# Designing a minibinder against a Bacillales thioredoxin

How can a helical binder cover a surface where greasy side chains lie among charged groups and open stretches of backbone? Burying the nonpolar parts is generally favorable, but a polar group that loses its water needs a new partner. This is the problem posed by a loop-rich site on the target, a thiol reductase thioredoxin from Bacillales.

Target sequence: MTTSTRIESRDSFKETIQTETPVAVEFSAGWCPDCRRLDMFMDDVLNHFDNLPLHKVDTEQLPDITSEQEVMGIPSILVFQNGEKIGHLHSADAKTPDQVSEFFSKYY

Starting binder: RKEEIMQAYEDVWARMSPAIYDAFYRALERKRLPREPSFRAYRKLIRYLERAEREEEDEEVREFAREIREAAEKHIRWHKRMYRQLKRKFQ

Modelled complex:
């Protein structure tokens, strides 16, 4: 099991990304088959990165944040540190556990 | 029957959405507006699902078809919103 928390407001998003430790945010929607596939293997990936927090944004619930962060496809995984986006995994590159693990290894 | 509905949706998604997403993402990198996407395949899927919502005997199958149709409609709206935002950036 991994800890996954949903970000449901702009204020919560801003608070969540203001950490010294890198924090990962998955942008997704319930209608997205590729997002479901990612979710099926994400627990395995996160287990290899002890205590990696993963947060989720529903792109329909927070469309303005999605656009501001330049998320043009889903699923996308973004990494933030001290309020700054330091990593962006585009949906075309988020299809396998190995791709996501390689991405996370840059920050964890 | 639900499997057939889900497979139909996944087929359209696999054919359409990766290419649209890649074009939009590259438009940001290159600062160049892509062609407006066509949603013809999604609209055909929606008509199929509307028929299933009316005609399937099993209520669970009708509800599933409704859920998938609504998902496809939300996906079209999302792509249209993203394209409009790109258009404004490149005026």
């Amino acid at each position: 099991m991994t800890t996954s928390t949903r970000i449901e407001s702009r204020d919560s998003f801003k608070e969540t990304i203001q950490t010294e430790t890198p924090v990962a945010v998955e942008f997704s929607a319930g209608w997205c088959p590729d997002c479901r596939r990612l979710d099926m293997f994400m627990d395995d990936v996160l287990n290899h990165f002890d205590n990696l927090p993963l947060h989720k944004v529903d792109t329909e619930q927070l469309p303005d944040i999605t656009s501001e962060q330049e998320v043009m496809g889903i699923p996308s995984i973004l990494v933030f540190q001290n309020g700054e986006k330091i990593g962006h995994l585009h949906s075309a590159d988020a299809k396998t556990p190995d791709q996501v693990s390689e991405f996370f290894s840059k920050y964890y | 029957r639900k499997e057939e509905i889900m497979q139909a949706y996944e087929d359209v998604w696999a054919r359409m959405s990766p290419a649209i997403y890649d074009a939009f993402y590259r438009a940001l990198e290159r600062k160049r507006l892509p062609r407006e996407p066509s949603f013809r395949a999604y609209r055909k899927l929606i008509r199929y699902l509307e028929r299933a919502e009316r005609e399937e005997e099993d209520e669970e199958v009708r509800e599933f078809a409704r859920e998938i149709r609504e998902a496809a409609e939300k996906h079209i709206r999302w792509h249209k919103r993203m394209y409009r935002q790109l258009k404004r950036k490149f005026q």

Every structure and outcome here comes from computational prediction, and none is measured in an experiment. Each design mutates the binder and is compared with the working design, the best one so far.

## Around the target's Met72 loop

What happens with Tyr25 to His, where the binder's first helix rests against target His88 and His90?

Result: Predicted binding is about the same, and the starting design stays. His25 hydrogen-bonds to target His90 but no longer reaches His88, so the gain and loss may offset each other.

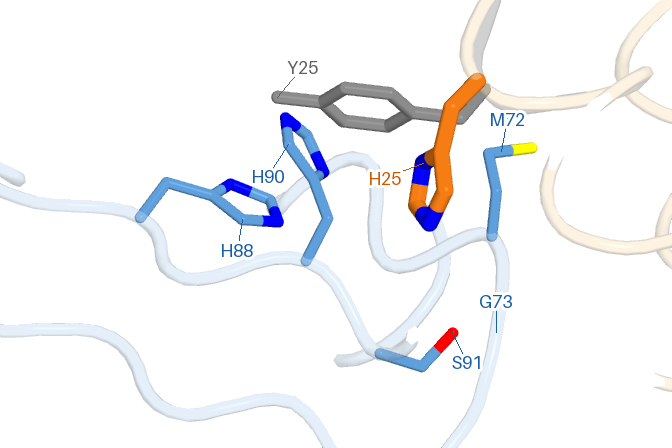
Tyr25 to His, with the old side chain gray, the new one orange and target residues, including His88 and His90, blue. Here and below, any dashes link polar atoms that lie close in one sampled model; a bond that most other predictions lack is treated as absent in the text.

What does Trp78 to Phe do in the third helix, where the indole touches target Trp31 and Met72?

Result: The mutation is predicted to boost binding and enters the working design. Phe78 meets target Thr59, Met72 and Gly73, while binder Arg81 gains a salt bridge to target Glu60. The smaller ring probably settles more easily against the loop.

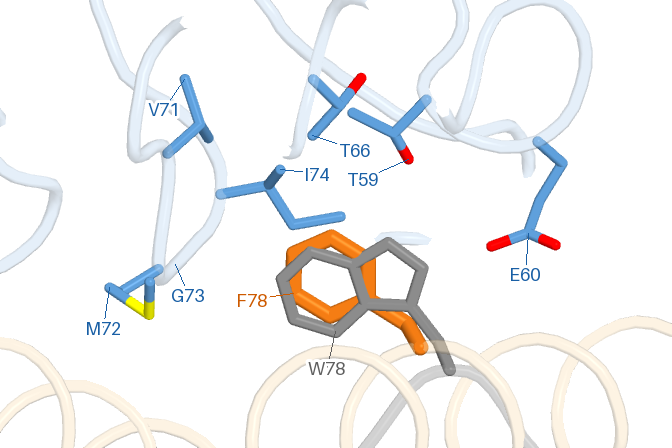
Trp78 to Phe, beside target Thr59, Met72 and Gly73.

How does Leu28 to Phe fare, given that this first-helix leucine lies against target Glu70 and Met72?

Result: The design is predicted to bind more weakly, so Leu28 stays. Phe28 keeps only the Glu70 contact, and binder Tyr21 loses target Ile74. A rigid ring may follow the methionine's surface less well than leucine does.

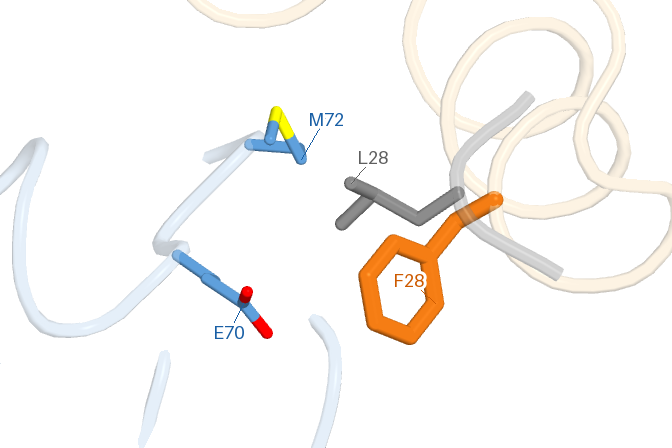
Leu28 to Phe, with target Glu70 and Met72.

What about Met82 to Tyr, at a third-helix position that touches target Met72?

Result: The modelled interaction gets weaker, and the mutation is dropped. Tyr82 reaches target Glu70 as well as Met72, but binder Phe24, Leu28 and Tyr21 lose target Met72, Glu70 and Ile74, respectively. The bulky ring seems to disturb the first helix's fit.

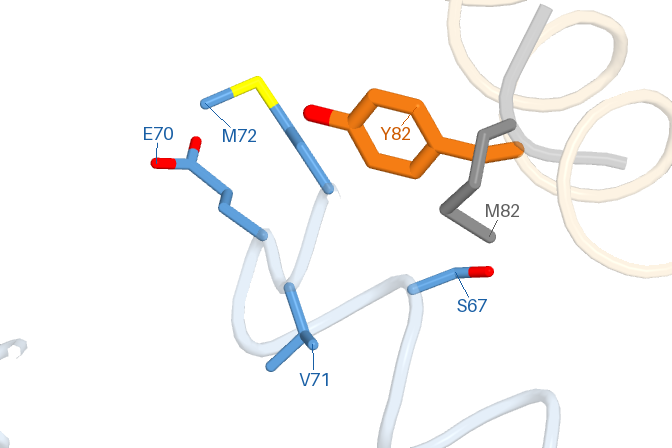
Met82 to Tyr, near target Glu70 and Met72.

And Met82 to Asn, at the same contact with target Met72?

Result: This design is predicted to bind far more tightly and becomes the working design. Asn82 still touches Met72 and now hydrogen-bonds to its backbone, while binder Tyr25 gains bonds to the backbone of target Met72 and Gly73. A side chain that finds a polar partner here probably suits the loop's edge better than methionine.

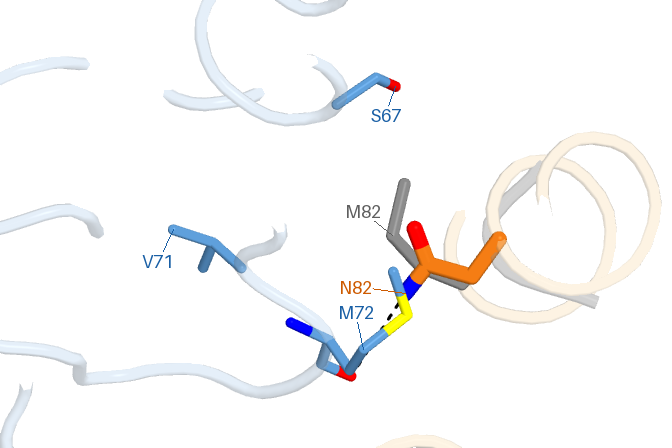
Met82 to Asn, with target Ser67, Val71 and Met72.

What follows from pairing Tyr21 to Ala with His75 to Val? Tyr21, in the first helix, contacts target Met72 and Gly73, and His75, in the third, contacts target Trp31.

Result: The pair is predicted to boost binding, and both mutations are carried forward. Ala21 only grazes the target, Val75 keeps the Trp31 contact, and binder Tyr25 now reaches target Val71, Ser76 and His88. Smaller side chains may ease the fit, though neither mutation can be credited alone.

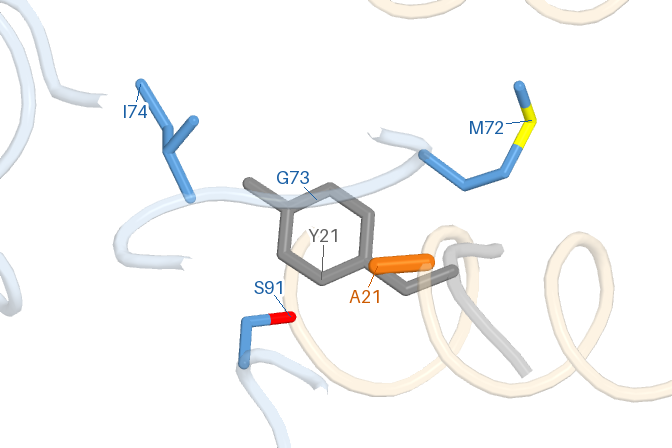
Tyr21 to Ala, near target Met72, Gly73 and Ser91.

## Along the flanks of the site

How does Gln85 to Tyr compare, where the third-helix glutamine touches target Ser67 and hydrogen-bonds to its backbone?

Result: The modelled interaction is essentially unchanged, and Gln85 stays. Tyr85 remains against Ser67 but bonds to target Glu70 instead, apparently an even exchange.

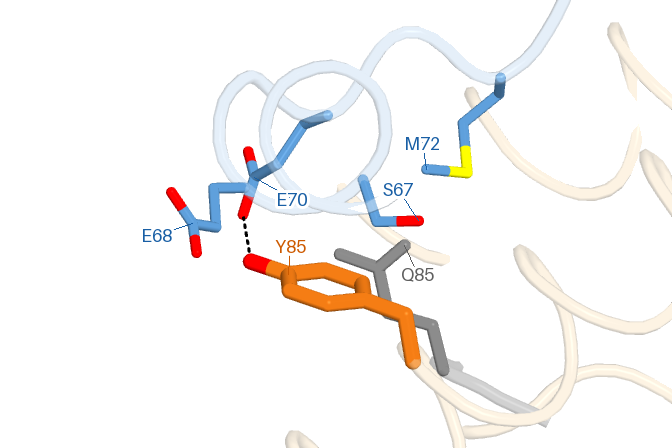
Gln85 to Tyr, beside target Ser67 and Glu70.

What comes of Lys74 to Trp, replacing a third-helix lysine that leans on target Trp31?

Result: Predicted binding holds steady, and the mutation is not kept. Trp74 touches target Ala29, Thr59, Glu60 and Ile74, but binder Trp13, Val75 and Phe78 all lose target Trp31. The new contacts may simply repay those losses.

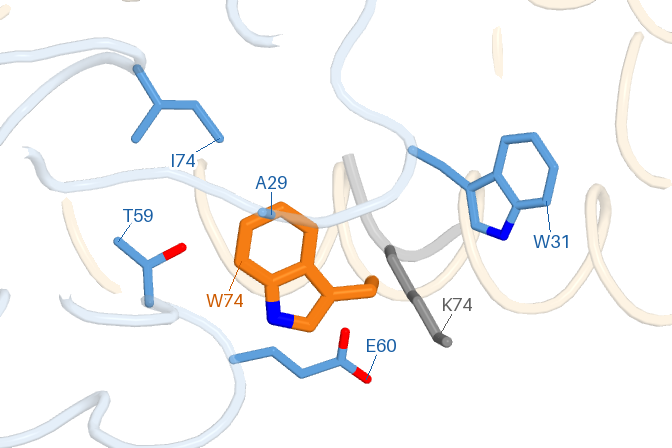
Lys74 to Trp, among target Ala29, Trp31, Thr59, Glu60 and Ile74.

What does Tyr25 to Asn change? The tyrosine now touches target Val71, Met72, His88 and His90, and hydrogen-bonds to Ser76, His88 and the Met72 backbone.

Result: The design is predicted to bind about as tightly, and Tyr25 remains. Asn25 touches only target Met72 and His90, without those hydrogen bonds. The contacts do not explain this tolerance, which suggests that the tyrosine's network adds little overall.

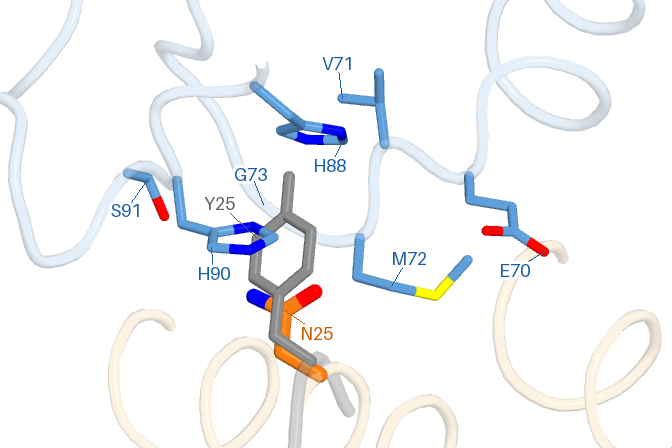
Tyr25 to Asn, with target Val71, Met72, His88 and His90.

What happens when Gln85 to Met joins Lys89 to Arg? In the third helix, Gln85 bonds to the backbone of target Ser67, and Lys89 forms a salt bridge with target Glu70.

Result: Computed binding stays level, so neither is adopted. Met85 turns to target Met72, and Arg89 preserves the salt bridge, suggesting that either positive side chain can serve.

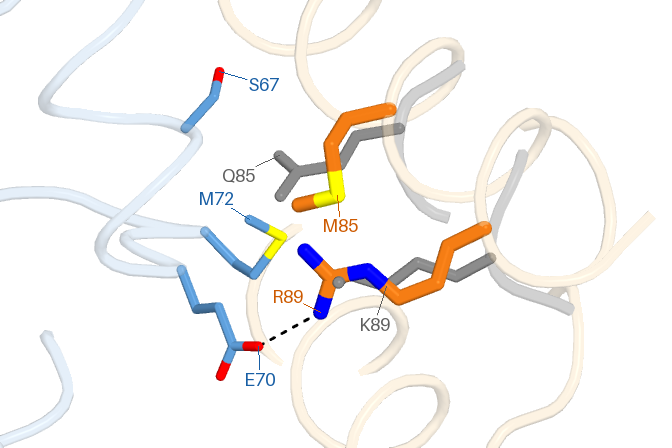
Gln85 to Met and Lys89 to Arg, near target Ser67, Glu70 and Met72.

How do Met6 to Ile and Leu86 to Arg fare together? Met6, in the first helix, just brushes target Arg36, while Leu86, in the third, sits against target Met72.

Result: The pair is predicted to diminish binding greatly and is discarded. Ile6 has no lasting target contact, and Arg86 still touches Met72 while forming a salt bridge with target Glu70. The binder shifts, however, and its Leu28 loses Met72. Placing a charge beside the methionine is a plausible cause, but the two mutations are not tested separately.

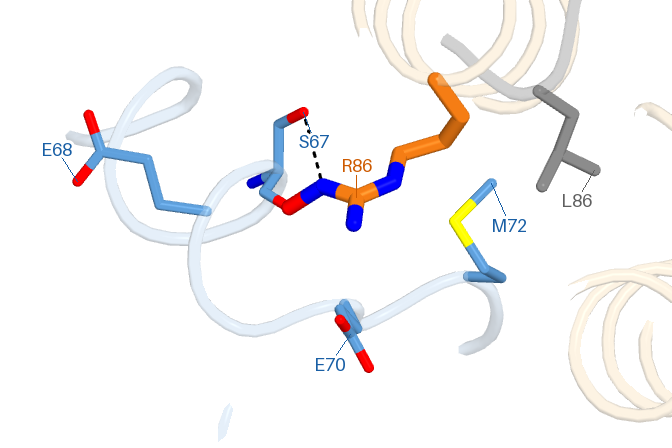
Leu86 to Arg, beside target Glu70 and Met72.

What does Gln85 to Met do on its own, at the contact with target Ser67?

Result: The modelled interaction again changes little, and Gln85 is retained. Met85 lies against target Glu70 and Met72, which may make up for the lost hydrogen bond.

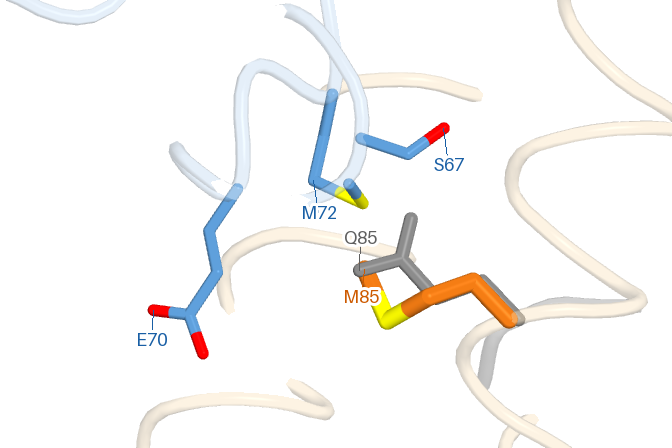
Gln85 to Met, with target Ser67, Glu70 and Met72.

What about Asp22 to Trp, where the first helix only skims target Ala92?

Result: Predicted binding is much the same, and Asp22 stays. Trp22 also makes only glancing contact with Ala92, so this position probably lies too far out to matter much.

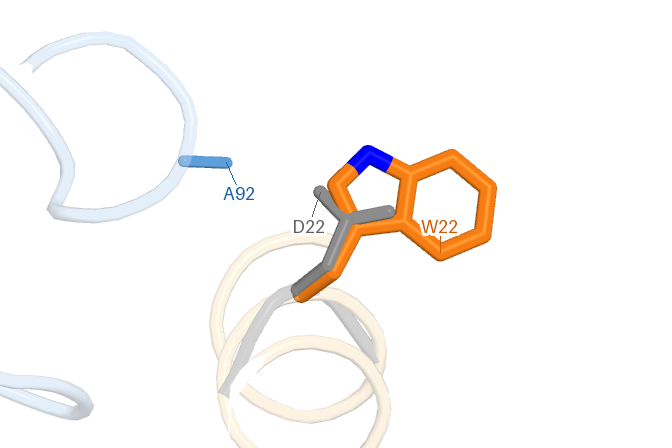
Asp22 to Trp, near target Ala92.

## Between the target's Trp31 and Met72

What is the effect of Phe78 to Lys, now that the ring touches target Trp31, Met72, Gly73 and Ile74?

Result: The design is predicted to bind far more weakly and is set aside. The binder cannot be placed reliably, so its new contacts are unknown. Losing the ring and burying a charge among nonpolar groups is the likely cost.

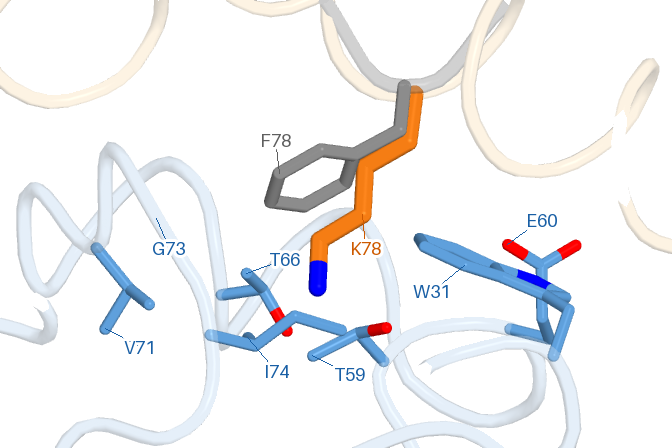
Phe78 to Lys, laid onto the earlier design's pose, with target Trp31, Gly73 and Ile74.

And Phe78 to Tyr, among those same target neighbors?

Result: The modelled interaction is about as strong, and Phe78 remains. Tyr78 keeps the ring's contacts and adds hydrogen bonds to the backbone of target Val71 and Gly73. These may just cover the cost of stripping water from the hydroxyl.

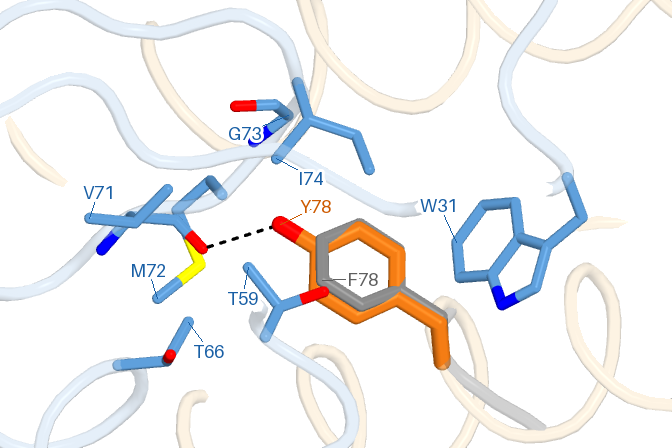
Phe78 to Tyr, among target Trp31, Val71, Met72, Gly73 and Ile74.

What follows from Tyr9 to Thr with Glu29 to Lys, both in the first helix? Tyr9 rests on target Trp31 and Pro33 and bonds to the Trp31 backbone, whereas Glu29 scarcely reaches target His90.

Result: The modelled interaction gets much weaker, and neither mutation is kept. Neither new residue holds a target contact, and binder Trp13 loses its contact with target Cys32 and its bond to Asp34. Losing Tyr9 seems the likelier cause, although this design does not isolate it.

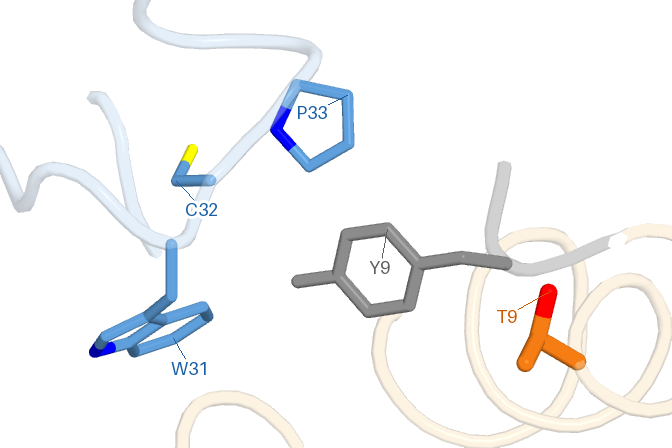
Tyr9 to Thr, beside target Trp31, Cys32 and Pro33.

How does Asn82 to Arg compare, given that the asparagine touches target Met72 and bonds to its backbone?

Result: Predicted binding is about equal, and Asn82 stays. Arg82 keeps the Met72 contact and hydrogen-bonds to target Ser67 instead. Having a polar partner here appears to matter more than which partner it is.

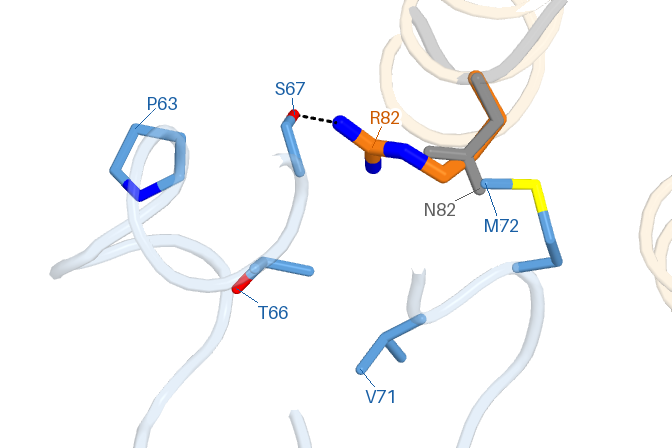
Asn82 to Arg, with target Ser67 and Met72.

## The whole interface

The best design overall carries Tyr21 to Ala, His75 to Val, Trp78 to Phe and Met82 to Asn. It is predicted to bind far more tightly than the start, and its interface is modelled with confidence.

Final binder: RKEEIMQAYEDVWARMSPAIADAFYRALERKRLPREPSFRAYRKLIRYLERAEREEEDEEVREFAREIREAAEKVIRFHKRNYRQLKRKFQ

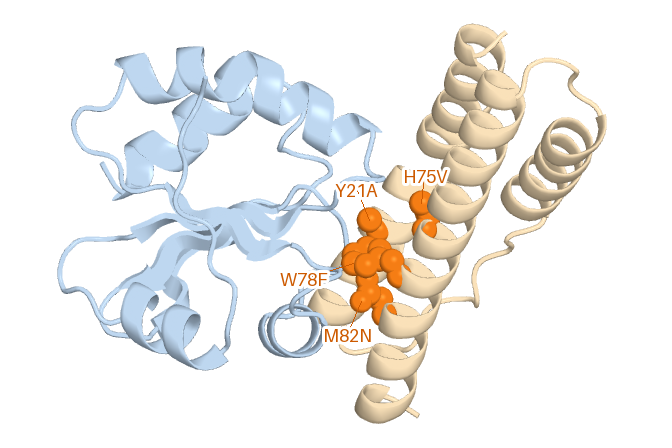
The final complex, with the target pale blue, the binder pale orange and the side chains that differ from the start as orange spheres.

What does this target want from a binder? The predictions favor nonpolar cover for target Trp31, Pro33 and Met72, with hydrogen bonds close by. Binder Tyr9 and Trp13 cover the Trp31 region, while binder Phe24, Leu28 and Leu86 surround Met72. Binder position 78 spans both patches and does best with a single aromatic ring, Phe or Tyr. Position 82 favors a polar side chain that touches Met72 and makes a hydrogen bond, as Asn and Arg do. The smaller Ala21 and Val75 are favored as a pair.

Binder positions 22, 25, 74, 85 and 89 tolerate the replacements tried, and added contacts there bring no predicted gain. The predictions argue against lysine at 78, phenylalanine at 28 and tyrosine at 82. Less certainly, because the evidence comes from paired mutations, they also argue against removing the Tyr9 ring or putting a charge in place of Leu86.